# Design review of a minibinder against archaeal molybdopterin synthase small subunit

Target sequence: MYQTSWIVLLNMQYTQIAMVGVKIKLFANLREIAGVSELELEGENIQEILDILQNDHPQIQELIYDDDRGKKEIRAYINILINGNNIQHLEGSDTVLNEGDEIAIFPPVSGG

Starting binder sequence: PLSFDFSFAPNASPEELREQAITAIMILMKMYRRALEAGEISEEEYERVYDEAEEIFDEAMRRARAQ

Computed backbone of the complex, before any changes:
């Protein structure tokens, strides 16, 4: 018997916390590794999107997290925009997605 | 069709080039989003913002390598 009833359903509809479809744009060598420049994925937040990308394309993990600096999760987040807004100015990997959000992911610049 | 003039600061470090590129891309995407919401451009025109963003980011990478 579920008592997570009308209140929970109204809150989910009101907050839009459910899984939503989003568009992912991959830049530079992320496109080469994934074999595409654009993906459509479903997730509740940025961390879920990153988890899907890593599972589908393990080589992306090393670029997003940079394994010489790669235990430093913050670097991946400064290279991620949602609808033109950097997620480090939002809730980082916990940033909640809305249906139709556009997420741009850039690799770190390693020229120095 | 939307565009804005942007140029990298002379003598920017690689980290500064990356930050300038991302900042410029954020401004560009917001401009395009506003134009789309105002009915001034189509969704097809809006999608071109990603081509412009890639050009900006690639230029930052080229300048970083030249140092």
């Amino acid at each position: 018997m579920y008592q997570t009833s009308w209140i929970v359903l109204l809150n989910m509809q009101y907050t839009q916390i459910a899984m939503v479809g989003v568009k992912i744009k991959l830049f530079a060598n992320l496109r080469e590794i994934a074999g595409v420049s654009e993906l459509e994925l479903e997730g509740e937040n940025i961390q879920e999107i990153l988890d899907i990308l890593q599972n589908d394309h393990p080589q992306i993990q090393e670029l997003i997290y940079d394994d010489d600096r790669g235990k430093k999760e913050i670097r991946a987040y400064i290279n991620i925009l949602i609808n033109g807004n950097n997620i480090q100015h939002l809730e980082g990997s916990d940033t909640v997605l809305n249906e139709g959000d556009e997420i741009a992911i850039f690799p770190p610049v390693s020229g120095g | 069709p939307l565009s804005f003039d942007f140029s990298f600061a002379p003598n920017a470090s690689p980290e500064e080039l990356r930050e300038q590129a991302i900042t410029a891309i954020m401004i560009l995407m917001k401009m395009y989003r506003r134009a789309l919401e105002a009915g001034e451009i189509s969704e097809e025109e809006y999608e071109r913002v990603y081509d412009e963003a890639e050009e900006i980011f690639d230029e930052a990478m080229r300048r970083a390598r030249a140092q």

All structures and binding outcomes here are computed predictions, not experimental measurements.

## Along the two helices

The first trial puts glutamine in place of Met61, on the binder's second helix. It scores about level with the parent sequence, meaning the best design so far, which for now is the starting one. Methionine rests against the target's Val109, whereas glutamine only grazes Val109 and Ser110, so this hydrophobic contact seems to contribute little. Only changes that improve on the parent sequence are carried forward, and Met61 stays.

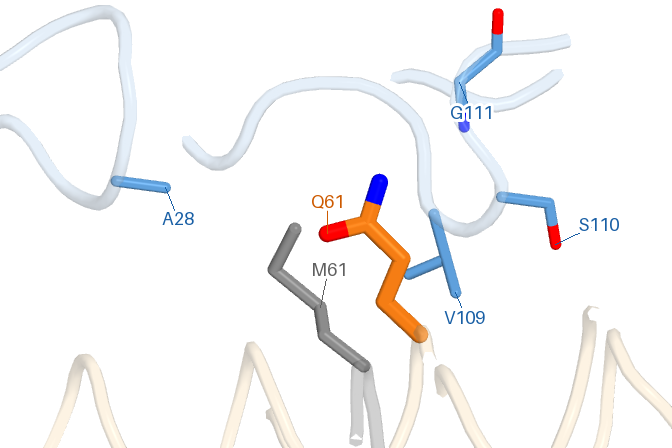
Glutamine (orange) in place of Met61 (gray), with the target's Ala28, Val109, Ser110 and Gly111 in blue. The close-ups each come from a single predicted structure, whose polar contacts are dashed; the discussion ignores those that don't recur across predictions.

Trial 2 puts glutamine in place of both Arg33, on the first helix, and Glu47, on the second. The variant is expected to be a weaker binder. In the parent sequence, Arg33 hydrogen-bonds to the target's Asn83 and forms a salt bridge with its Glu102. Glu47 pairs with the target's Lys23 and Lys25, though it also lies near the acidic Glu38 and Glu102. The variant cannot be placed reliably on the target. Lost charge pairing may be the cause, but neither change can be singled out.

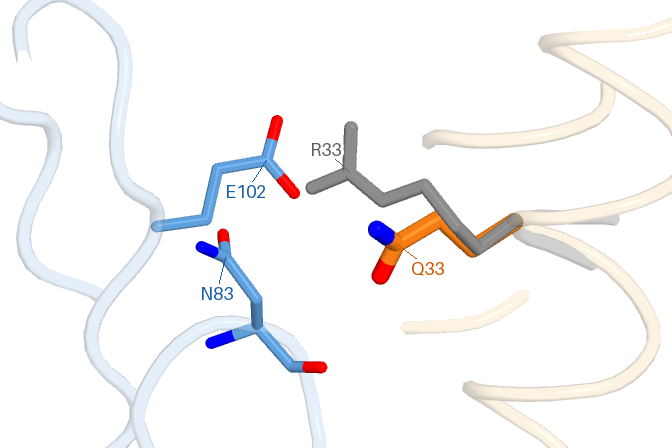
Glutamine in place of Arg33, overlaid on the parent's pose beside the target's Asn83 and Glu102.

Trial 3 combines lysine in place of Ala53 with valine in place of Ala64, both on the second helix, and scores below the parent sequence. Ala53 sits against the target's Phe27, while Ala64 only brushes its Val109 and Gly111. No dependable binding arrangement emerges for the variant. A long, charged lysine may fit poorly where a methyl group meets an aromatic ring, although the valine could also contribute.

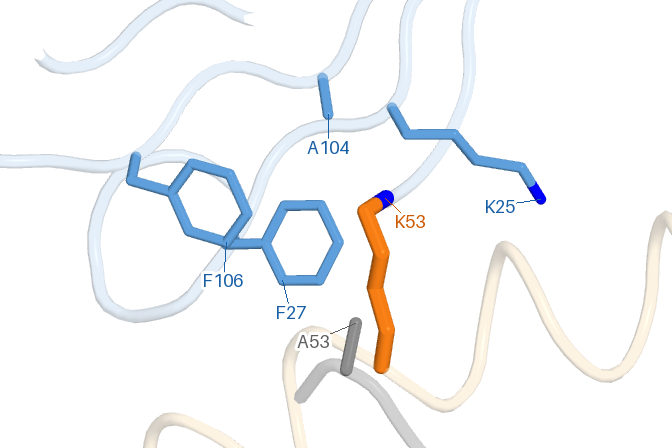
Lysine in place of Ala53, overlaid on the parent's pose near the target's Lys25, Phe27, Ala104 and Phe106.

In trial 4, threonine in place of Tyr50 and methionine in place of Phe57 are together predicted to be damaging. Tyr50 lies along the target's Lys25 and hydrogen-bonds to its Glu102, and Phe57 nestles among the target's Phe106, Pro107 and Val109. With both rings gone from the second helix, the binder's position becomes uncertain, plausibly because too much packing surface is removed.

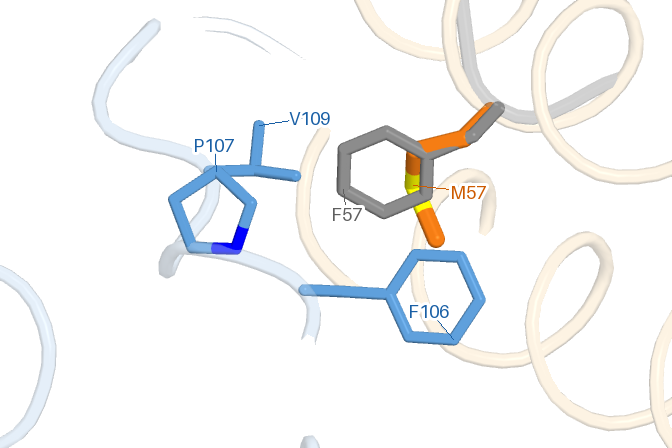
Methionine in place of Phe57, overlaid on the parent's pose with the target's Phe106, Pro107 and Val109.

## Around the target's Val109

Trial 5 puts glutamine in place of Arg18, on the first helix. The variant is expected to be a much stronger binder. Arginine hydrogen-bonds to the target's Asn79 and leans on its Val109. Glutamine instead hydrogen-bonds to the backbone of the target's Tyr77 and Val109 and lies against both. The binder's Glu15 also gains contact with the target's Tyr77, and Met26 with the target's Asn86. A shorter, neutral amide, able to donate and accept hydrogen bonds, probably suits these loop backbones better. This variant becomes the parent sequence.

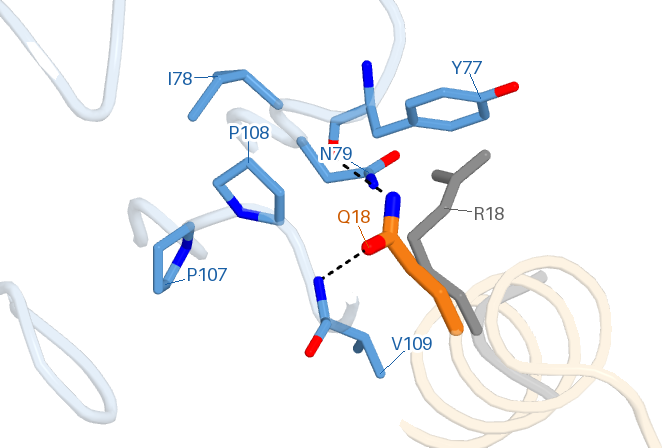
Glutamine in place of Arg18, among target residues including Tyr77, Asn79 and Val109.

Trial 6, with valine in place of Ala60 on the second helix, scores far below the parent sequence. Alanine makes only glancing contact with the target's Val109, and valine makes no consistent contact at all. Farther away, the binder's Arg33 stops resting against the target's Asn83. These small differences do not explain so large a drop. The branched valine may disturb the helix or the binder's own packing.

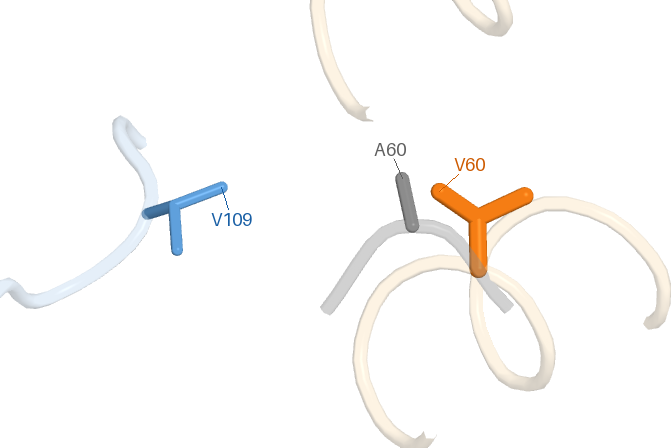
Valine in place of Ala60, shown with the target's Val109.

Trial 7 pairs asparagine in place of Tyr50 with leucine in place of Ala60, and is predicted to be severely damaging. Asparagine trades the tyrosine's contacts with the target's Lys25 and Glu102 for hydrogen bonds to Lys25 and Ser37, while leucine finds no lasting partner on the target. The binder shifts: its Pro14 meets the target's Val109, its Glu15 and Gln18 leave Tyr77, and Gln18 moves to the target's Phe106 and the backbone of Pro107. The new hydrogen bonds apparently cannot make up for the displaced interface.

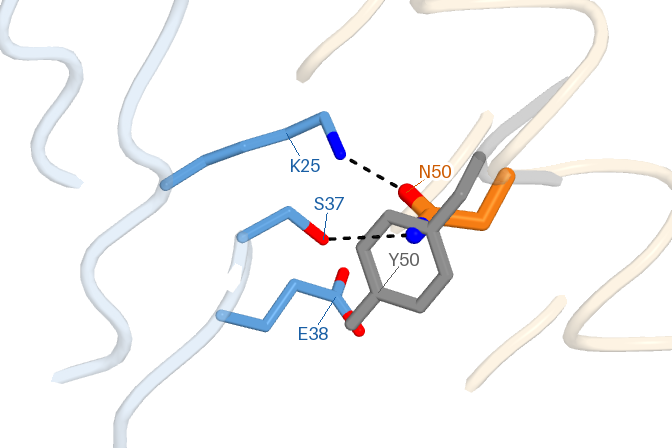
Asparagine in place of Tyr50 near the target's Lys25, Ser37 and Glu38, with the parent overlaid on the new pose.

## Across the target's strands

In trial 8, tyrosine in place of Met26 on the first helix is expected to give a much weaker binder. Methionine fits against the target's Leu81 and Asn86, and with tyrosine there the complex cannot be modelled with confidence. A large, rigid ring may not fit a space that accepts a slender, flexible chain.

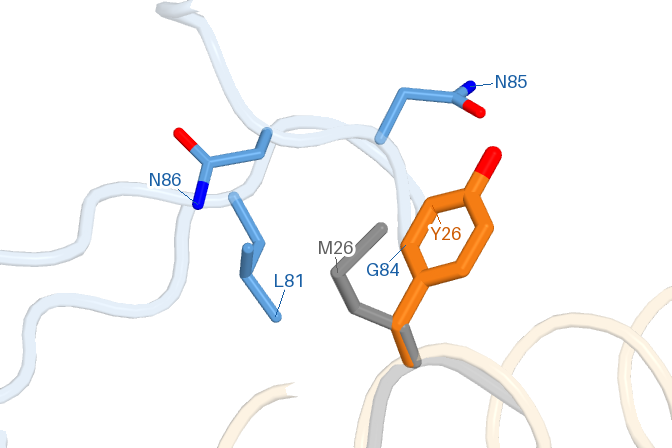
Tyrosine in place of Met26, overlaid on the parent's pose by the target's Leu81, Gly84, Asn85 and Asn86.

Trial 9 introduces valine in place of Ile22 and phenylalanine in place of Tyr50, and scores below the parent sequence. On the first helix, valine keeps isoleucine's contact with the target's Asn79 but no longer reaches Phe106. Phenylalanine still lies against the target's Lys25 and Glu102 but lacks the hydroxyl that bonds to the latter. Either trimmed side chain could account for the decline.

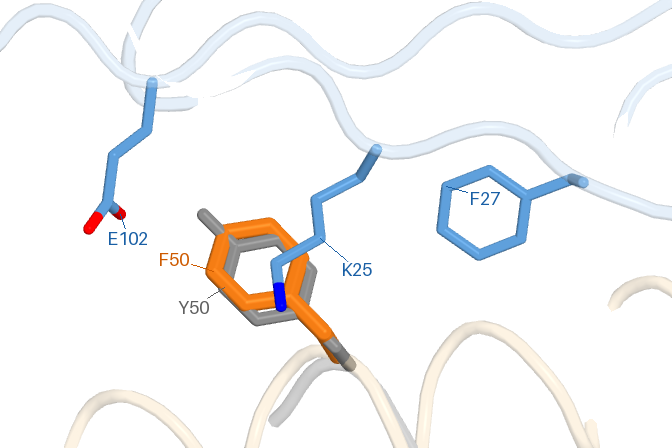
Phenylalanine in place of Tyr50, with the target's Lys25, Phe27 and Glu102.

Trial 10 puts arginine in place of Tyr46 and leucine in place of Tyr50, a turn apart on the second helix. The pair is predicted to be advantageous. Where Tyr46 hydrogen-bonds to the target's Glu102, arginine forms salt bridges with both Glu38 and Glu102, despite the target's positive Lys23 nearby. Leucine keeps the contact with the target's Lys25 and gives up those with Glu102.

Elsewhere, the binder's Met26 gains contact with the target's Gly84, and Met29 with the target's Asn83 and Ala104. The binder's Glu47 loses its salt bridges to Lys23 and Lys25, and Gln18 no longer rests on the target's Tyr77. Matching the target's glutamates with a positive charge is a plausible source of the gain, though this trial alone cannot separate the changes. Both join Gln18 in the parent sequence.

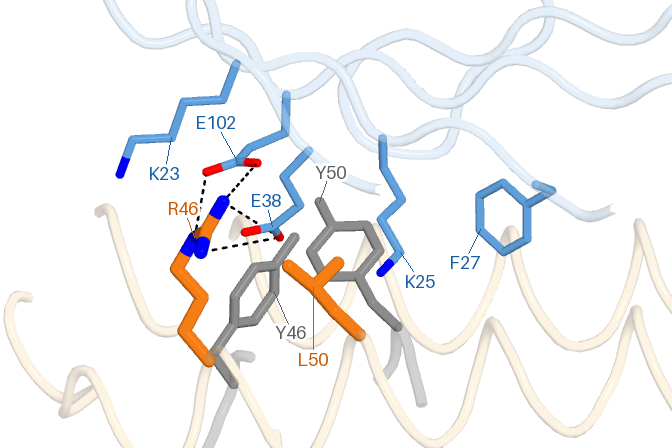
Arginine in place of Tyr46 and leucine in place of Tyr50, with the target's Lys23, Lys25, Phe27, Glu38 and Glu102.

Trial 11, with proline in place of Met29, scores far below the parent sequence. Methionine reaches from the first helix across the target's Leu81, Asn83, Gly84, Glu102 and Ala104, and the variant has no trustworthy placement. Proline cannot span that surface and lacks the backbone hydrogen a helix relies on, so it probably harms both packing and fold.

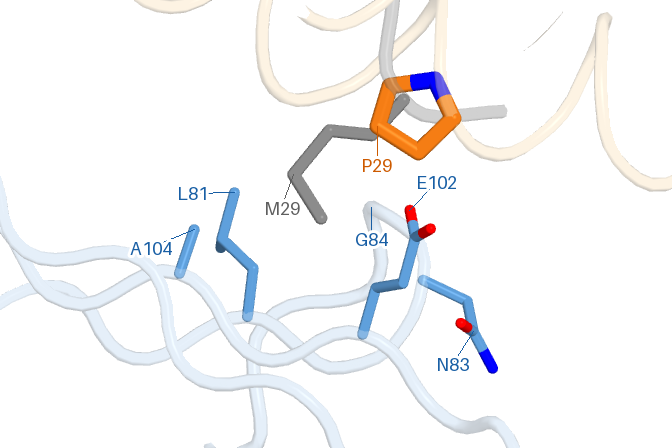
Proline in place of Met29, with the target's Leu81, Asn83, Gly84, Glu102 and Ala104.

Trial 12 restores tyrosine in place of Leu50, and the change is predicted to be tolerated, with no clear gain. Both side chains lie along the target's Lys25, and tyrosine recovers the hydrogen bond to its Glu102. The binder's Glu47 also ceases to sit near the target's Glu38. Since either residue serves at position 50, the improvement in trial 10 appears to come from Arg46. The parent sequence keeps leucine.

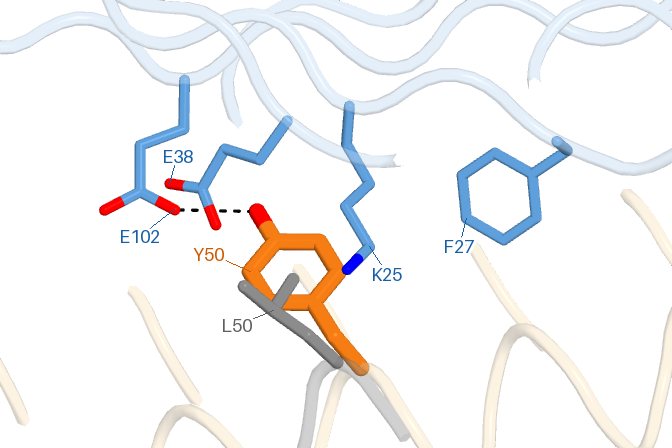
Tyrosine in place of Leu50, with the target's Lys25, Phe27, Glu38 and Glu102.

## Beside the target's C-terminal loop

Trial 13 combines tyrosine in place of Leu50 with glutamine in place of Met61, and scores about the same as the parent sequence. Tyrosine again bonds to the target's Glu102, while glutamine keeps methionine's contact with the target's Val109 but not with Ala28. The binder's Arg33 gains a hydrogen bond to the target's Asn83, and Phe57 loses touch with the target's Phe27. Both changed positions seem to allow some latitude, and neither change is kept.

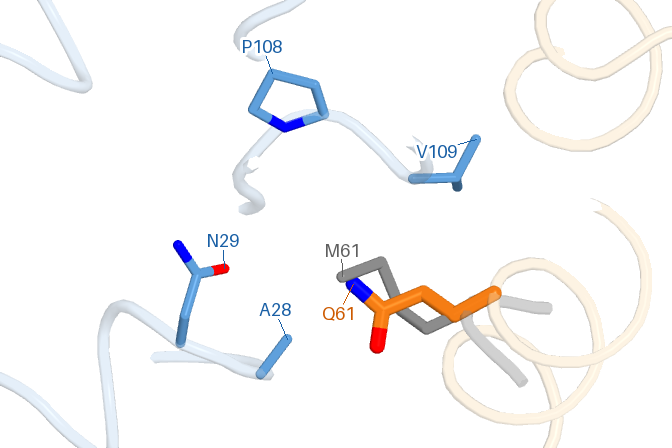
Glutamine in place of Met61, with the target's Ala28, Asn29, Pro108 and Val109.

With methionine in place of Gln18, the variant in trial 14 is expected to be a weaker binder. Methionine still touches the target's Val109 but loses the hydrogen bond to its backbone. The binder's Phe57 also parts from Val109, while Ile25 gains contact with the target's Phe27. Because methionine and glutamine are similar in size, the result suggests that the amide itself matters.

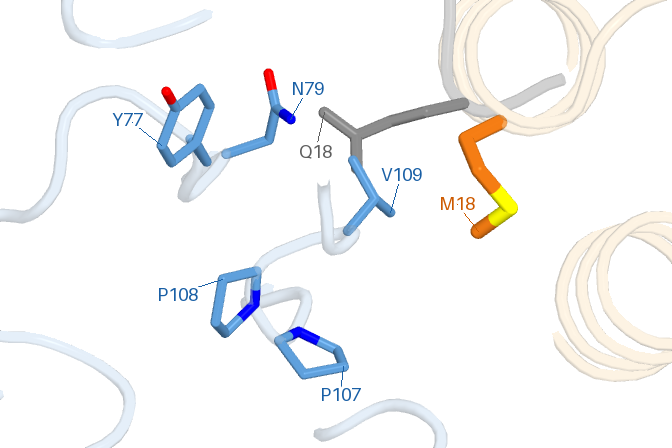
Methionine in place of Gln18, among target residues including Tyr77, Pro108 and Val109.

## The hydrophobic surface around the target's Leu81 and Phe106

Trial 15 puts threonine in place of Met26 and arginine in place of Glu47. The pair is predicted to be tolerated but brings no advantage, so it is not kept. Threonine only skims the target's Leu81 and Gly84, which methionine covers. Arginine removes a negative charge near the target's Glu38 without finding a stable partner. Either both positions are fairly permissive in this parent sequence, or a loss and a gain cancel.

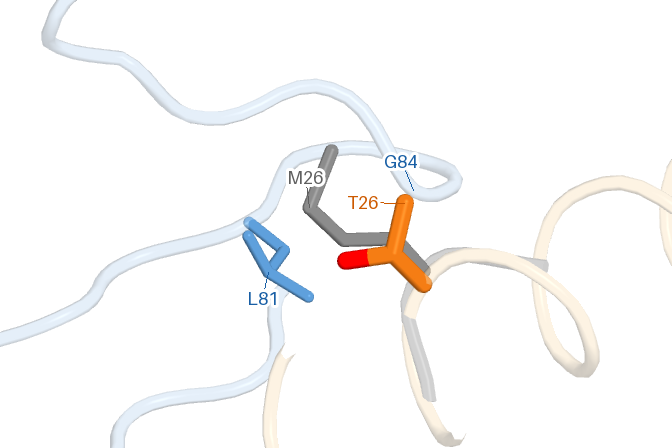
Threonine in place of Met26, with the target's Leu81 and Gly84.

Trial 16 combines valine in place of Ile22 with tryptophan in place of Ala64, and scores below the parent sequence. Valine retains contact with the target's Asn79 and Phe106 and adds Leu81. Tryptophan lies against the target's Val109 and Ser110, where alanine hardly reaches Val109. The added contacts do not explain the decline. Both variants carrying Val22 fall behind, but each also has another change.

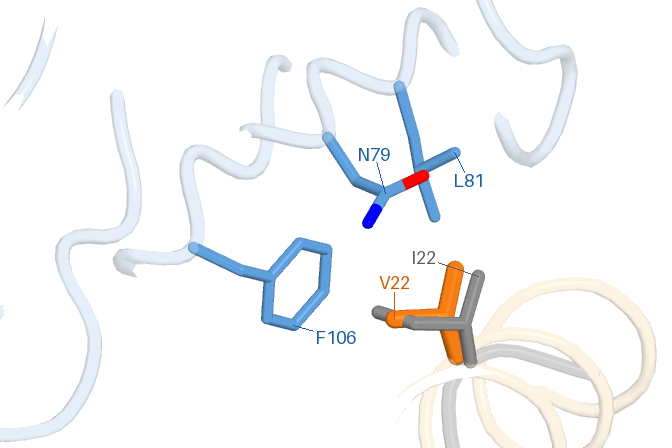
Valine in place of Ile22, with the target's Asn79, Leu81 and Phe106.

In trial 17, valine in place of Met29 and glutamate in place of Leu50 are together predicted to be damaging. Valine still meets the target's Asn83 and Gly84 but falls short of Leu81, Glu102 and Ala104. Glutamate stays against the target's Lys25 and adds a salt bridge to it, yet sits near the like-charged Glu38. The binder's Met26 and Lys30 lose contact with the target's Gly84, and Arg33 swaps a hydrogen bond to the target's Gly100 backbone for one to Asn83. Reduced packing, charge repulsion or both may outweigh the new salt bridge.

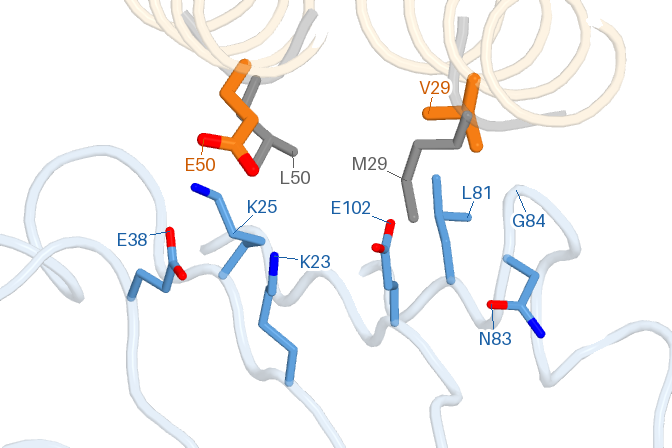
Valine in place of Met29 and glutamate in place of Leu50, with target residues including Lys25, Glu38, Leu81 and Asn83.

Trial 18 has alanine in place of Met29 and methionine in place of Phe57, and the variant is expected to be a much weaker binder. Alanine retains only faint contact with the target's Asn83 and Gly84. Methionine reaches the target's Phe27 and Phe106 but misses Ala28, Pro107 and Val109, which phenylalanine also covers. The binder's Met26 and Arg33 lose their respective holds on the target's Gly84 and Gly100. Thinning the hydrophobic contact on both helices probably explains the drop, though each change's share is unknown.

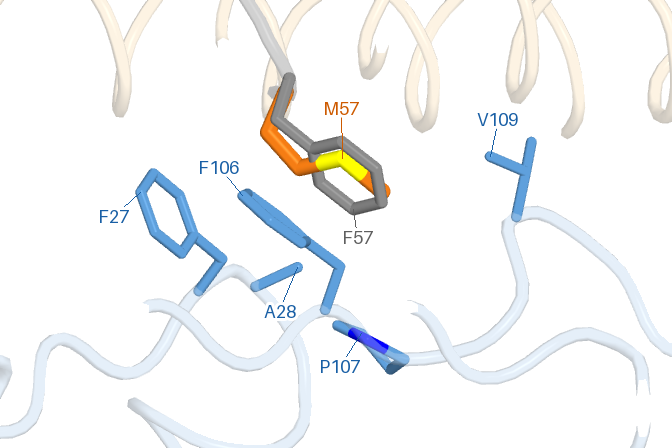
Methionine in place of Phe57, with the target's Phe27, Ala28, Phe106, Pro107 and Val109.

Trial 19 puts glutamine in place of Phe57 and leucine in place of Ala60, and scores far below the parent sequence. Glutamine contacts only the target's Phe27 and Phe106, bringing a polar group to a largely nonpolar patch. Leucine meets the target's Val109 more fully than alanine does, while the binder's Met26 loses contact with the target's Gly84. The missing ring is a plausible cause, but so is the leucine, since every variant that enlarges Ala60 falls far behind.

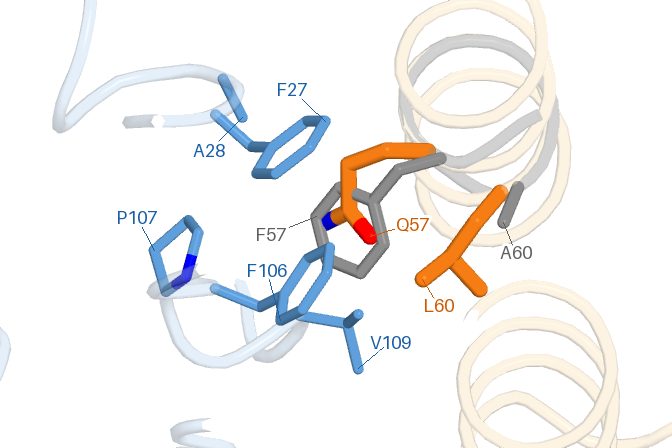
Glutamine in place of Phe57 and leucine in place of Ala60, with the target's Phe27, Ala28, Phe106, Pro107 and Val109.

## The interface as a whole

The best design is the one from trial 10, with glutamine in place of Arg18, arginine in place of Tyr46 and leucine in place of Tyr50. It is expected to be a much stronger binder than the starting design, and its interface is predicted with confidence.

Final binder sequence: PLSFDFSFAPNASPEELQEQAITAIMILMKMYRRALEAGEISEEERERVLDEAEEIFDEAMRRARAQ

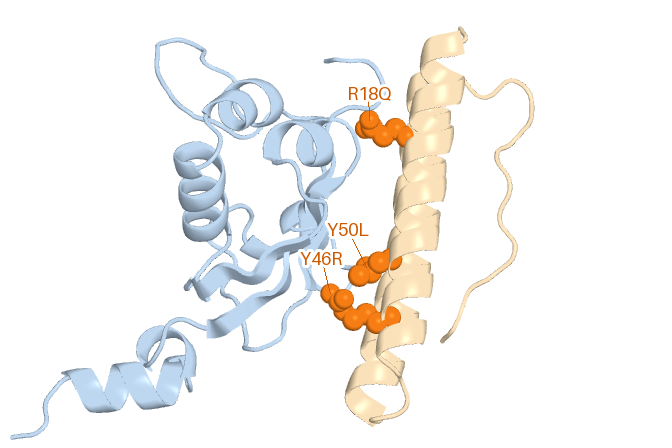
The final complex, with the target in pale blue, the binder in pale orange and the side chains that differ from the start as orange spheres.

The predictions favor a hydrophobic center with well-matched polar groups at its edges. The clearest gains come from glutamine at binder position 18, bonding to the backbone of the target's Val109, and from arginine at 46, pairing with the target's Glu38 and Glu102. In the modelled complex, the binder's Arg33 also pairs with the target's Asp101, and its Glu54 and Asp58 with the target's Arg31, though no trial isolates these.

In the center, the predictions favor keeping the binder's aromatic Phe57 against the target's Phe27, Phe106, Pro107 and Val109, and its long Met29 across the target's Leu81 and Ala104. The binder's Ile22, Ile25 and small Ala53 complete this surface, although Ile25 is never varied and most evidence for the center comes from paired changes. Position 50 takes leucine or tyrosine against the target's Lys25, position 61 accepts glutamine, and threonine at 26 is tolerated together with arginine at 47.

The predictions argue against tyrosine at binder position 26, proline at 29, and valine or leucine in place of Ala60. They also disfavor the combinations that shorten Met29 or remove the ring of Phe57, even when a new salt bridge or contact forms elsewhere.